Designing a nanobody against a bacterial DUF4440 domain-containing protein

The target was a bacterial DUF4440 domain-containing protein: MTVQADLAAFFADYVEAFARRDPDRLSDLWEPVGLFPSPTGNFAMPRAAFRDHCVTLMEFYRQQGVVRPVGDLLSAEALFPDVAQARMAYRMLGEAGEIIATWEHVYILRRSDRWRISLTIADGEMAAWADKGVDL

The starting nanobody, numbered sequentially along its chain, was: EVQLVESGGGLVQAGGSLRLSCAASGFISKISVMTWYRQAPGKEREWVAAIVSSGVTTYADSVKGRFTISRDNSKNTVYLQMNSLKPEDTAVYYCNVGSPLRPYYGDEYWGQGTQVTVSS

Modelled complex:
Amino acid sequence: MTVQADLAAFFADYVEAFARRDPDRLSDLWEPVGLFPSPTGNFAMPRAAFRDHCVTLMEFYRQQGVVRPVGDLLSAEALFPDVAQARMAYRMLGEAGEIIATWEHVYILRRSDRWRISLTIADGEMAAWADKGVDL
Amino acid sequence: EVQLVESGGGLVQAGGSLRLSCAASGFISKISVMTWYRQAPGKEREWVAAIVSSGVTTYADSVKGRFTISRDNSKNTVYLQMNSLKPEDTAVYYCNVGSPLRPYYGDEYWGQGTQVTVSS
């Protein structure tokens, strides 16, 4: 089984959990502490806090008119046997199927009993919403 | 540029109730998330409850069923109704205004806090 196939299945599950607004599943797909490097600092978020962040984030998406998130795995690469890097492209679709916003995320994943996200680089999301005129 | 003022704390016996308020002034984004945190002496600040401007709420497991968060968007005020209080709820309670787009902000706005003390 290739890392590409494993992560394609992983991110299908991840995007589906967002689509059905399942923050418990989303947080379970992360390591117990997730890492969020950003231009304003590096943050660590325990799984329970990340779950609650997902609730607020999903409500924000709803407020922007998003009804269906779509994700495409652009690349998946084993860095070491149990460590992988992935790049995802997201399209956030409205009720009429229009693209409301799009961005890319980079992920580092680790495998123990299964693959889990350790870290995400999400700089593109903030820029995408600012370009849409969202007052941040 | 945002000022936050918490109030409503005090001393209460276990099983009692308190209602906290937090008034925010200054610029508040329409996508704001208003959050209550608490900090007991010698412990890290812990998340308690959050409410999005739409009214959607989320709660820490330790307070579910006992605490209710609400907000009045016209007054930029968030409330925390705390029922069935326990000694372990003793803490300084802080409100915060943030954004759902980031897990943390480096310069998040915090108030002075309000002390809640629950005696047995």
């Amino acid at each position: 089984m290739t890392v590409q196939a494993d992560l394609a299945a992983f991110f299908a599950d991840y995007v589906e959990a967002f689509a059905r607004r399942d923050p418990d599943r989303l947080s379970d797909l992360w390591e117990p502490v997730g890492l969020f490097p950003s231009p304003t600092g590096n943050f660590a978020m325990p799984r329970a806090a990340f779950r609650d962040h997902c609730v607020t984030l999903m409500e924000f998406y709803r407020q922007q008119g998003v009804v269906r998130p779509v994700g495409d795995l652009l690349s998946a690469e084993a860095l070491f046997p149990d460590v992988a890097q992935a790049r995802m492209a997201y399209r956030m679709l409205g009720e009429a199927g229009e693209i409301i916003a799009t961005w890319e995320h980079v992920y580092i994943l680790r495998r123990s009993d299964r693959w889990r996200i350790s870290l995400t680089i999400a700089d593109g999301e903030m820029a995408a919403w600012a370009d849409k005129g969202v007052d941040l | 540029e945002v000022q936050l003022v918490e109030s409503g704390g005090g001393l209460v016996q276990a099983g009692g109730s308190l209602r906290l308020s937090c008034a925010a002034s200054g610029f508040i984004s329409k996508i704001s998330v208003m959050t209550w945190y608490r900090q007991a002496p010698g412990k890290e600040r812990e998340w308690v409850a959050a409410i999005v401007s739409s009214g959607v709420t989320t709660y820490a497991d330790s307070v579910k069923g006992r605490f209710t968060i609400s907000r009045d968007n016209s007054k930029n005020t968030v409330y925390l109704q705390m029922n069935s209080l326990k000694p372990e709820d003793t803490a300084v309670y802080y409100c915060n205004v943030g954004s759902p787009l980031r897990p943390y902000y480096g310069d998040e706005y915090w108030g002075q806090g309000t002390q809640v003390t629950v005696s047995s």

All structures and effects on binding were computed from models of the complex, not measured.

The first step, Ile31His in the binder's CDR1, gave a large predicted gain. Isoleucine had rested against target Phe60. Histidine kept that contact and added hydrogen bonds to target Gln63 and Gln64, suggesting that this site rewarded a polar side chain. CDR3 also gained packing. The variant became the parent, the best design so far and the basis for further changes.

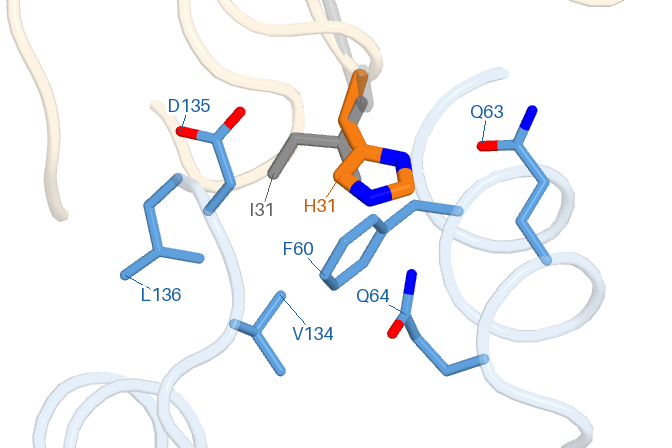
Ile31His near target Phe60, Gln63 and Gln64, with the old side chain gray, the new one orange and target residues blue. The close-ups each come from a single predicted structure, whose polar contacts are dashed; the discussion ignores those that don't recur across predictions.

Relative to the parent, Val52Thr + Val56Ile + Leu101Tyr strengthened the predicted association, and all three were carried forward. The two CDR2 positions kept their partners. In CDR3, leucine had touched target Phe60, Trp129 and Leu136. Tyrosine also reached Leu57, Glu125 and Met126 and hydrogen-bonded to Glu125 and Trp129. It was the likeliest contributor, although this step could not separate the changes.

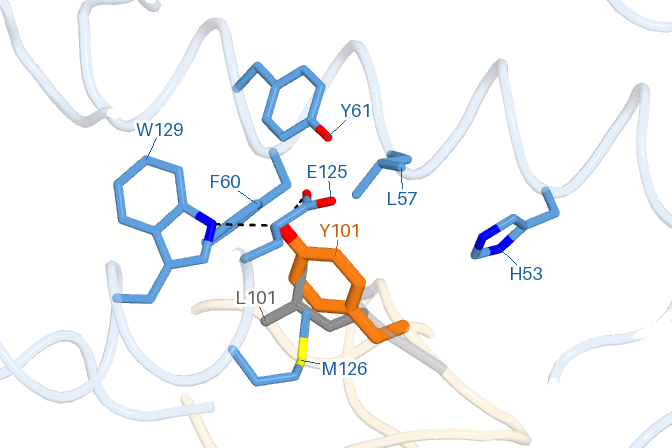
Leu101Tyr among target Leu57, Phe60, Glu125, Met126 and Trp129.

With Tyr59Phe, predicted affinity roughly matched that of the parent, which was retained. This CDR2 tyrosine only grazed target Asp52, and phenylalanine made no lasting contact, so the hydroxyl apparently contributed little.

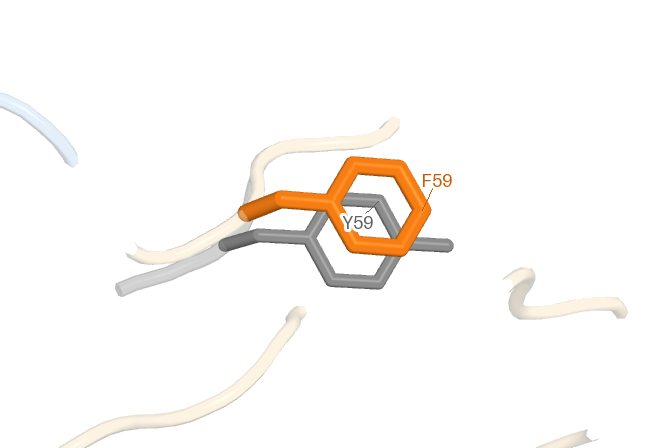
Tyr59Phe, with no target residue near enough to be drawn.

Given Tyr104Phe, the variant was expected to bind about as well as the parent, and it was not adopted. Either ring at this CDR3 position lay against target Phe36, Phe43, Met45 and His53. The side-chain hydrogen bond to His53 disappeared, and a backbone bond moved from target Ser38 to Thr40. The ring seemed to matter more than its hydroxyl.

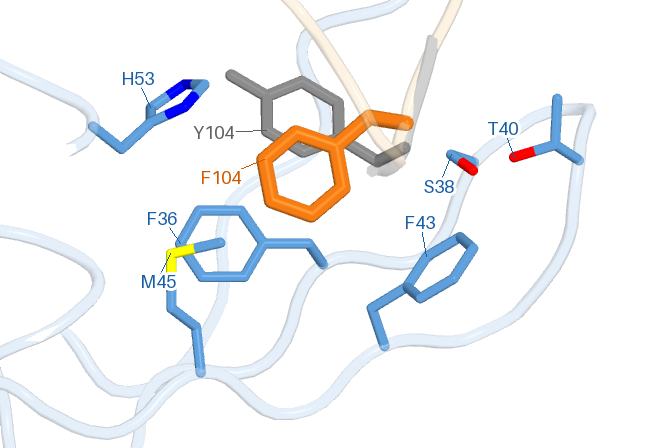
Tyr104Phe beside target Phe36, Phe43, Met45 and His53.

In the modelled complex, Thr58Lys bound far less favorably than the parent. Threonine in CDR2 had fitted against target Asp52 and Val55. Lysine formed a salt bridge with Asp52 but brought its positive charge near target Arg51, while binder Trp47, Thr52 and Arg102 lost contacts. Repulsion and disturbed packing probably outweighed the new ion pair.

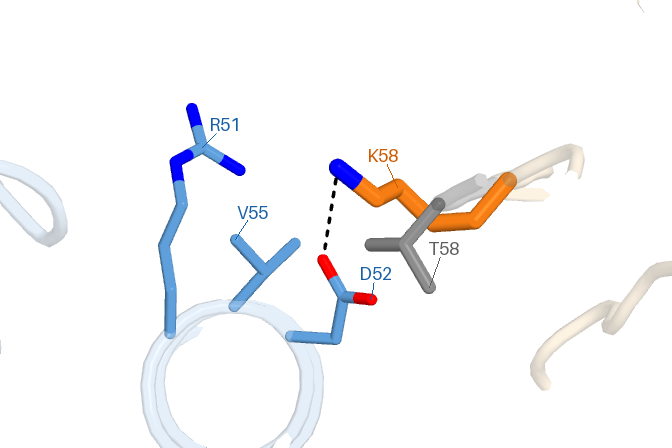
Thr58Lys near target Arg51, Asp52 and Val55.

For His31Asn, the computed verdict was a gain, and the change was kept. In the current parent, histidine touched target Phe60 but no longer showed its earlier hydrogen bonds. Asparagine preserved the packing and bonded to target Gln64 and the backbone of Asp135. Its compact amide appeared better placed to reach both.

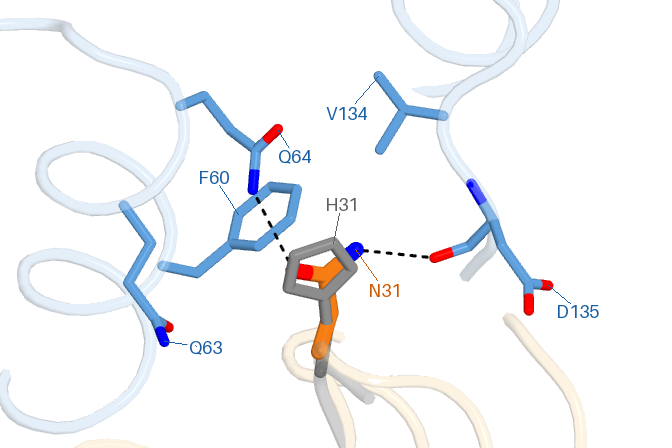
His31Asn near target Phe60, Gln64 and Asp135.

Tyr105Leu greatly weakened the predicted association relative to the parent. Both side chains contacted target Met126 and Leu136, so the direct partners did not explain the loss. However, neighboring binder Tyr104 lost its packing with target Phe43 and Met45 and its bond to His53. The ring at 105 may have helped hold CDR3 in shape.

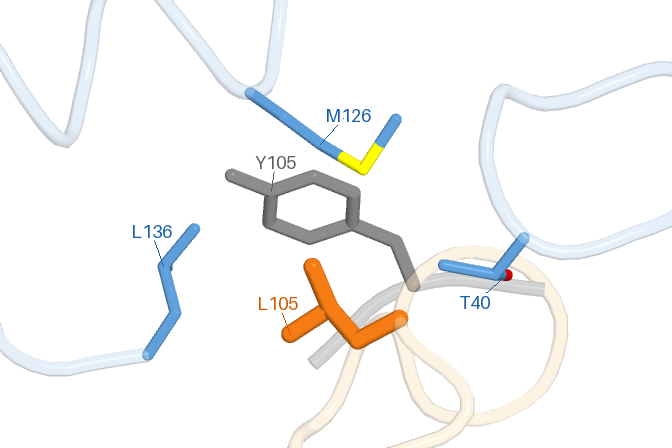
Tyr105Leu beside target Thr40, Met126 and Leu136.

With the reversion Tyr101Leu, predicted affinity fell below the parent's. Leucine still touched target Glu125, Trp129 and Leu136, but it no longer reached Leu57, Phe60 or Met126, and its side chain could form no hydrogen bonds. This isolated one of the three earlier changes and supported a benefit from the tyrosine itself.

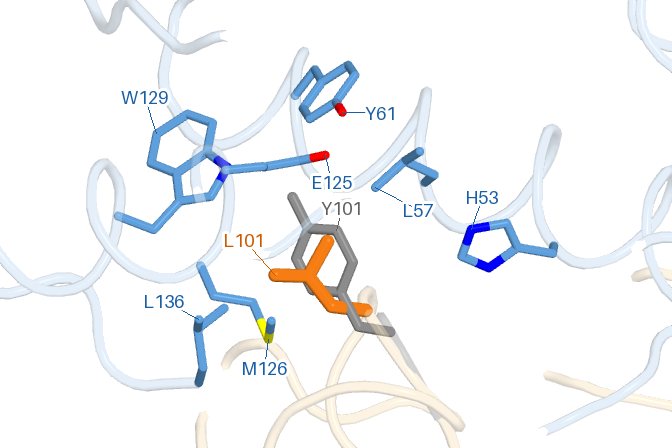
Tyr101Leu among target Leu57, Glu125, Met126, Trp129 and Leu136.

Given Tyr101Gly, the variant was expected to fall far short of the parent. It could not be placed reliably on the target, so its contacts were unknown. Removing the side chain that had spanned target Leu57, Phe60, Met126 and Trp129 presumably eliminated an anchor that leucine had partly preserved.

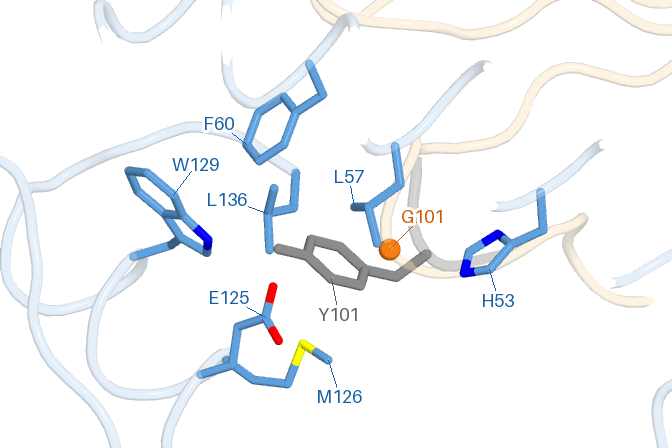
Tyr101Gly laid onto the parent's pose, near target Leu57, Phe60, Glu125 and Trp129.

In the model, Ser54Lys bound much less favorably than the parent. The small CDR2 serine had hydrogen-bonded to target Glu59. Lysine lay against target Gln63 instead and made no salt bridge with the glutamate. It was probably too long to use the opposite charge so close by.

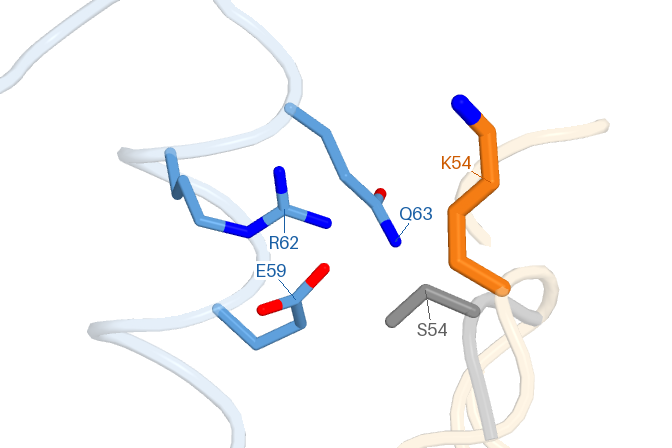
Ser54Lys near target Glu59, Arg62 and Gln63.

The predicted verdict on Ile56Val was neutral, and the parent kept isoleucine. Both residues leaned on target Glu59, suggesting that the extra carbon had added little when it arrived alongside binder Thr52 and Tyr101.

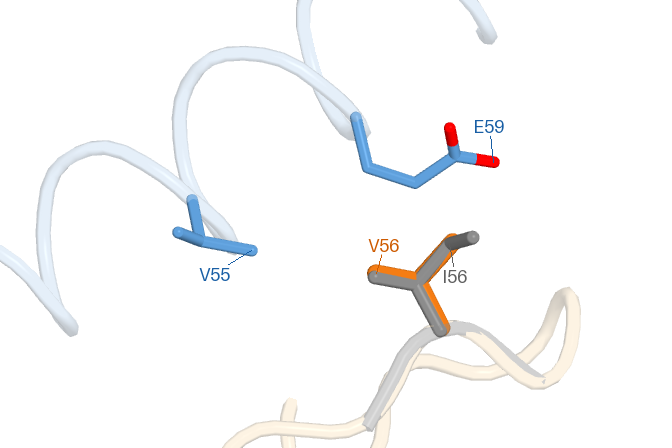
Ile56Val beside target Val55 and Glu59.

Relative to the parent, Thr52Asn + Ser53Tyr + Ser54Lys sharply weakened the modelled association. Position 52 gave up close packing with target Thr56 and Glu59, and the serines' hydrogen bonds to target Gln63 and Glu59 vanished. Larger residues seemed to fit this stretch of CDR2 poorly, but Ser54Lys had been damaging alone, so the cost of the other two remained uncertain.

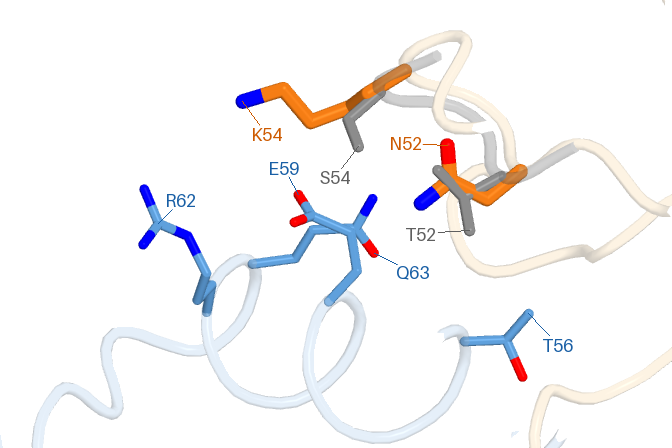
Thr52Asn and Ser54Lys near target Thr56, Glu59, Arg62 and Gln63.

With Ser29Asp + Asn31Ser + Ser53Arg, predicted affinity dropped far below the parent's. Binder Ser31 still touched target Phe60 but lacked the bonds to Gln64 and Asp135. Position 53 lost its bond to target Gln63, and position 29 its glancing contact with Asp135. The missing hydrogen bonds offered a plausible cause, though no single change could be blamed.

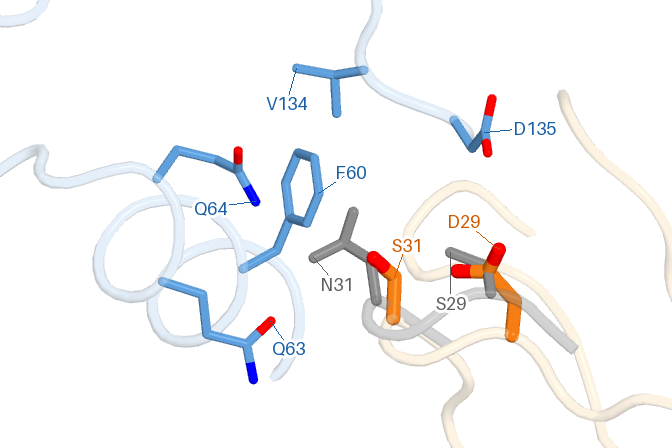
Asn31Ser and Ser29Asp near target Phe60, Gln64 and Asp135.

Given Gly106Ala, the variant was expected to bind far more weakly than the parent. Glycine had only brushed target Leu136, and alanine had no stable contact, yet binder Tyr104 lost both packing and hydrogen bonding with target His53. Glycine permits backbone angles that alanine disfavors, and CDR3 may have depended on that freedom.

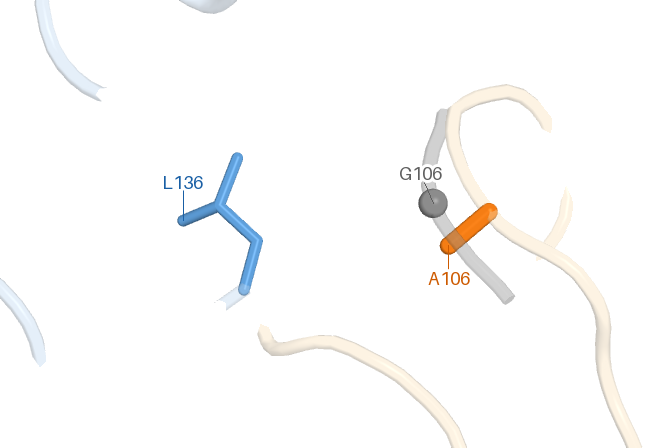
Gly106Ala near target Leu136.

In the computed complex, Asn31Asp bound less favorably than the parent. Aspartate stayed against target Phe60 but lost the bonds to Gln64 and the Asp135 backbone. Although similar in shape to asparagine, its side chain cannot donate a hydrogen bond, and its charge may have been unwelcome near target Asp135.

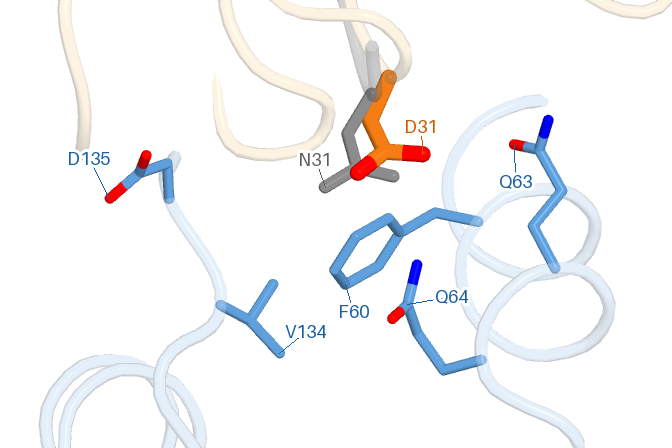
Asn31Asp near target Phe60, Gln64 and Asp135.

For Thr58Ser + Tyr101Leu + Arg102Ser, the predicted verdict was a large loss. Without threonine's methyl group, position 58 no longer touched target Val55. Position 101 lost much of its packing and its bonds to target Glu125 and Trp129, and position 102 lost its bond to target Thr56. The decline exceeded that of Tyr101Leu alone, suggesting a further cost from one or both serines.

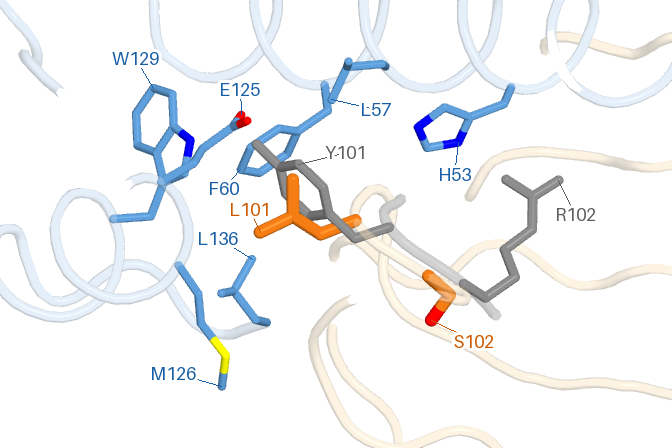
Tyr101Leu and Arg102Ser near target His53, Phe60, Glu125 and Trp129.

The best design carried Ile31Asn + Val52Thr + Val56Ile + Leu101Tyr. Its interface was modelled with confidence, and it was predicted to bind far better than the starting nanobody: EVQLVESGGGLVQAGGSLRLSCAASGFISKNSVMTWYRQAPGKEREWVAAITSSGITTYADSVKGRFTISRDNSKNTVYLQMNSLKPEDTAVYYCNVGSPYRPYYGDEYWGQGTQVTVSS

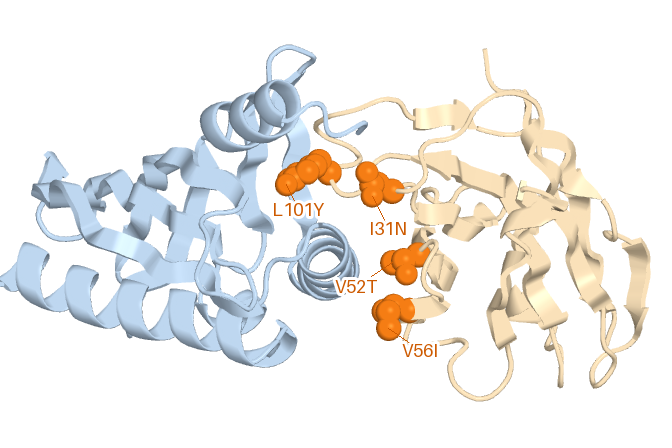
The final complex, with the target pale blue, the binder pale orange and side chains that differ from the start as orange spheres.

The predictions favored tyrosine at binder position 101, where a large ring met the target's nonpolar Leu57, Phe60, Met126 and Leu136 and a hydroxyl could bond to Glu125 and Trp129. Elsewhere in CDR3, they favored an aromatic ring at 104, tyrosine at 105 and glycine at 106. Position 31 did best with a neutral amide that combined packing against target Phe60 with hydrogen bonds. In CDR2, compact Ser54 and Thr58 suited the surface around target Glu59 and Asp52, while positions 56 and 59 tolerated conservative changes. The predictions disfavored lysine at 54 or 58 despite the nearby acids, negative charge at 31, and smaller side chains at 101.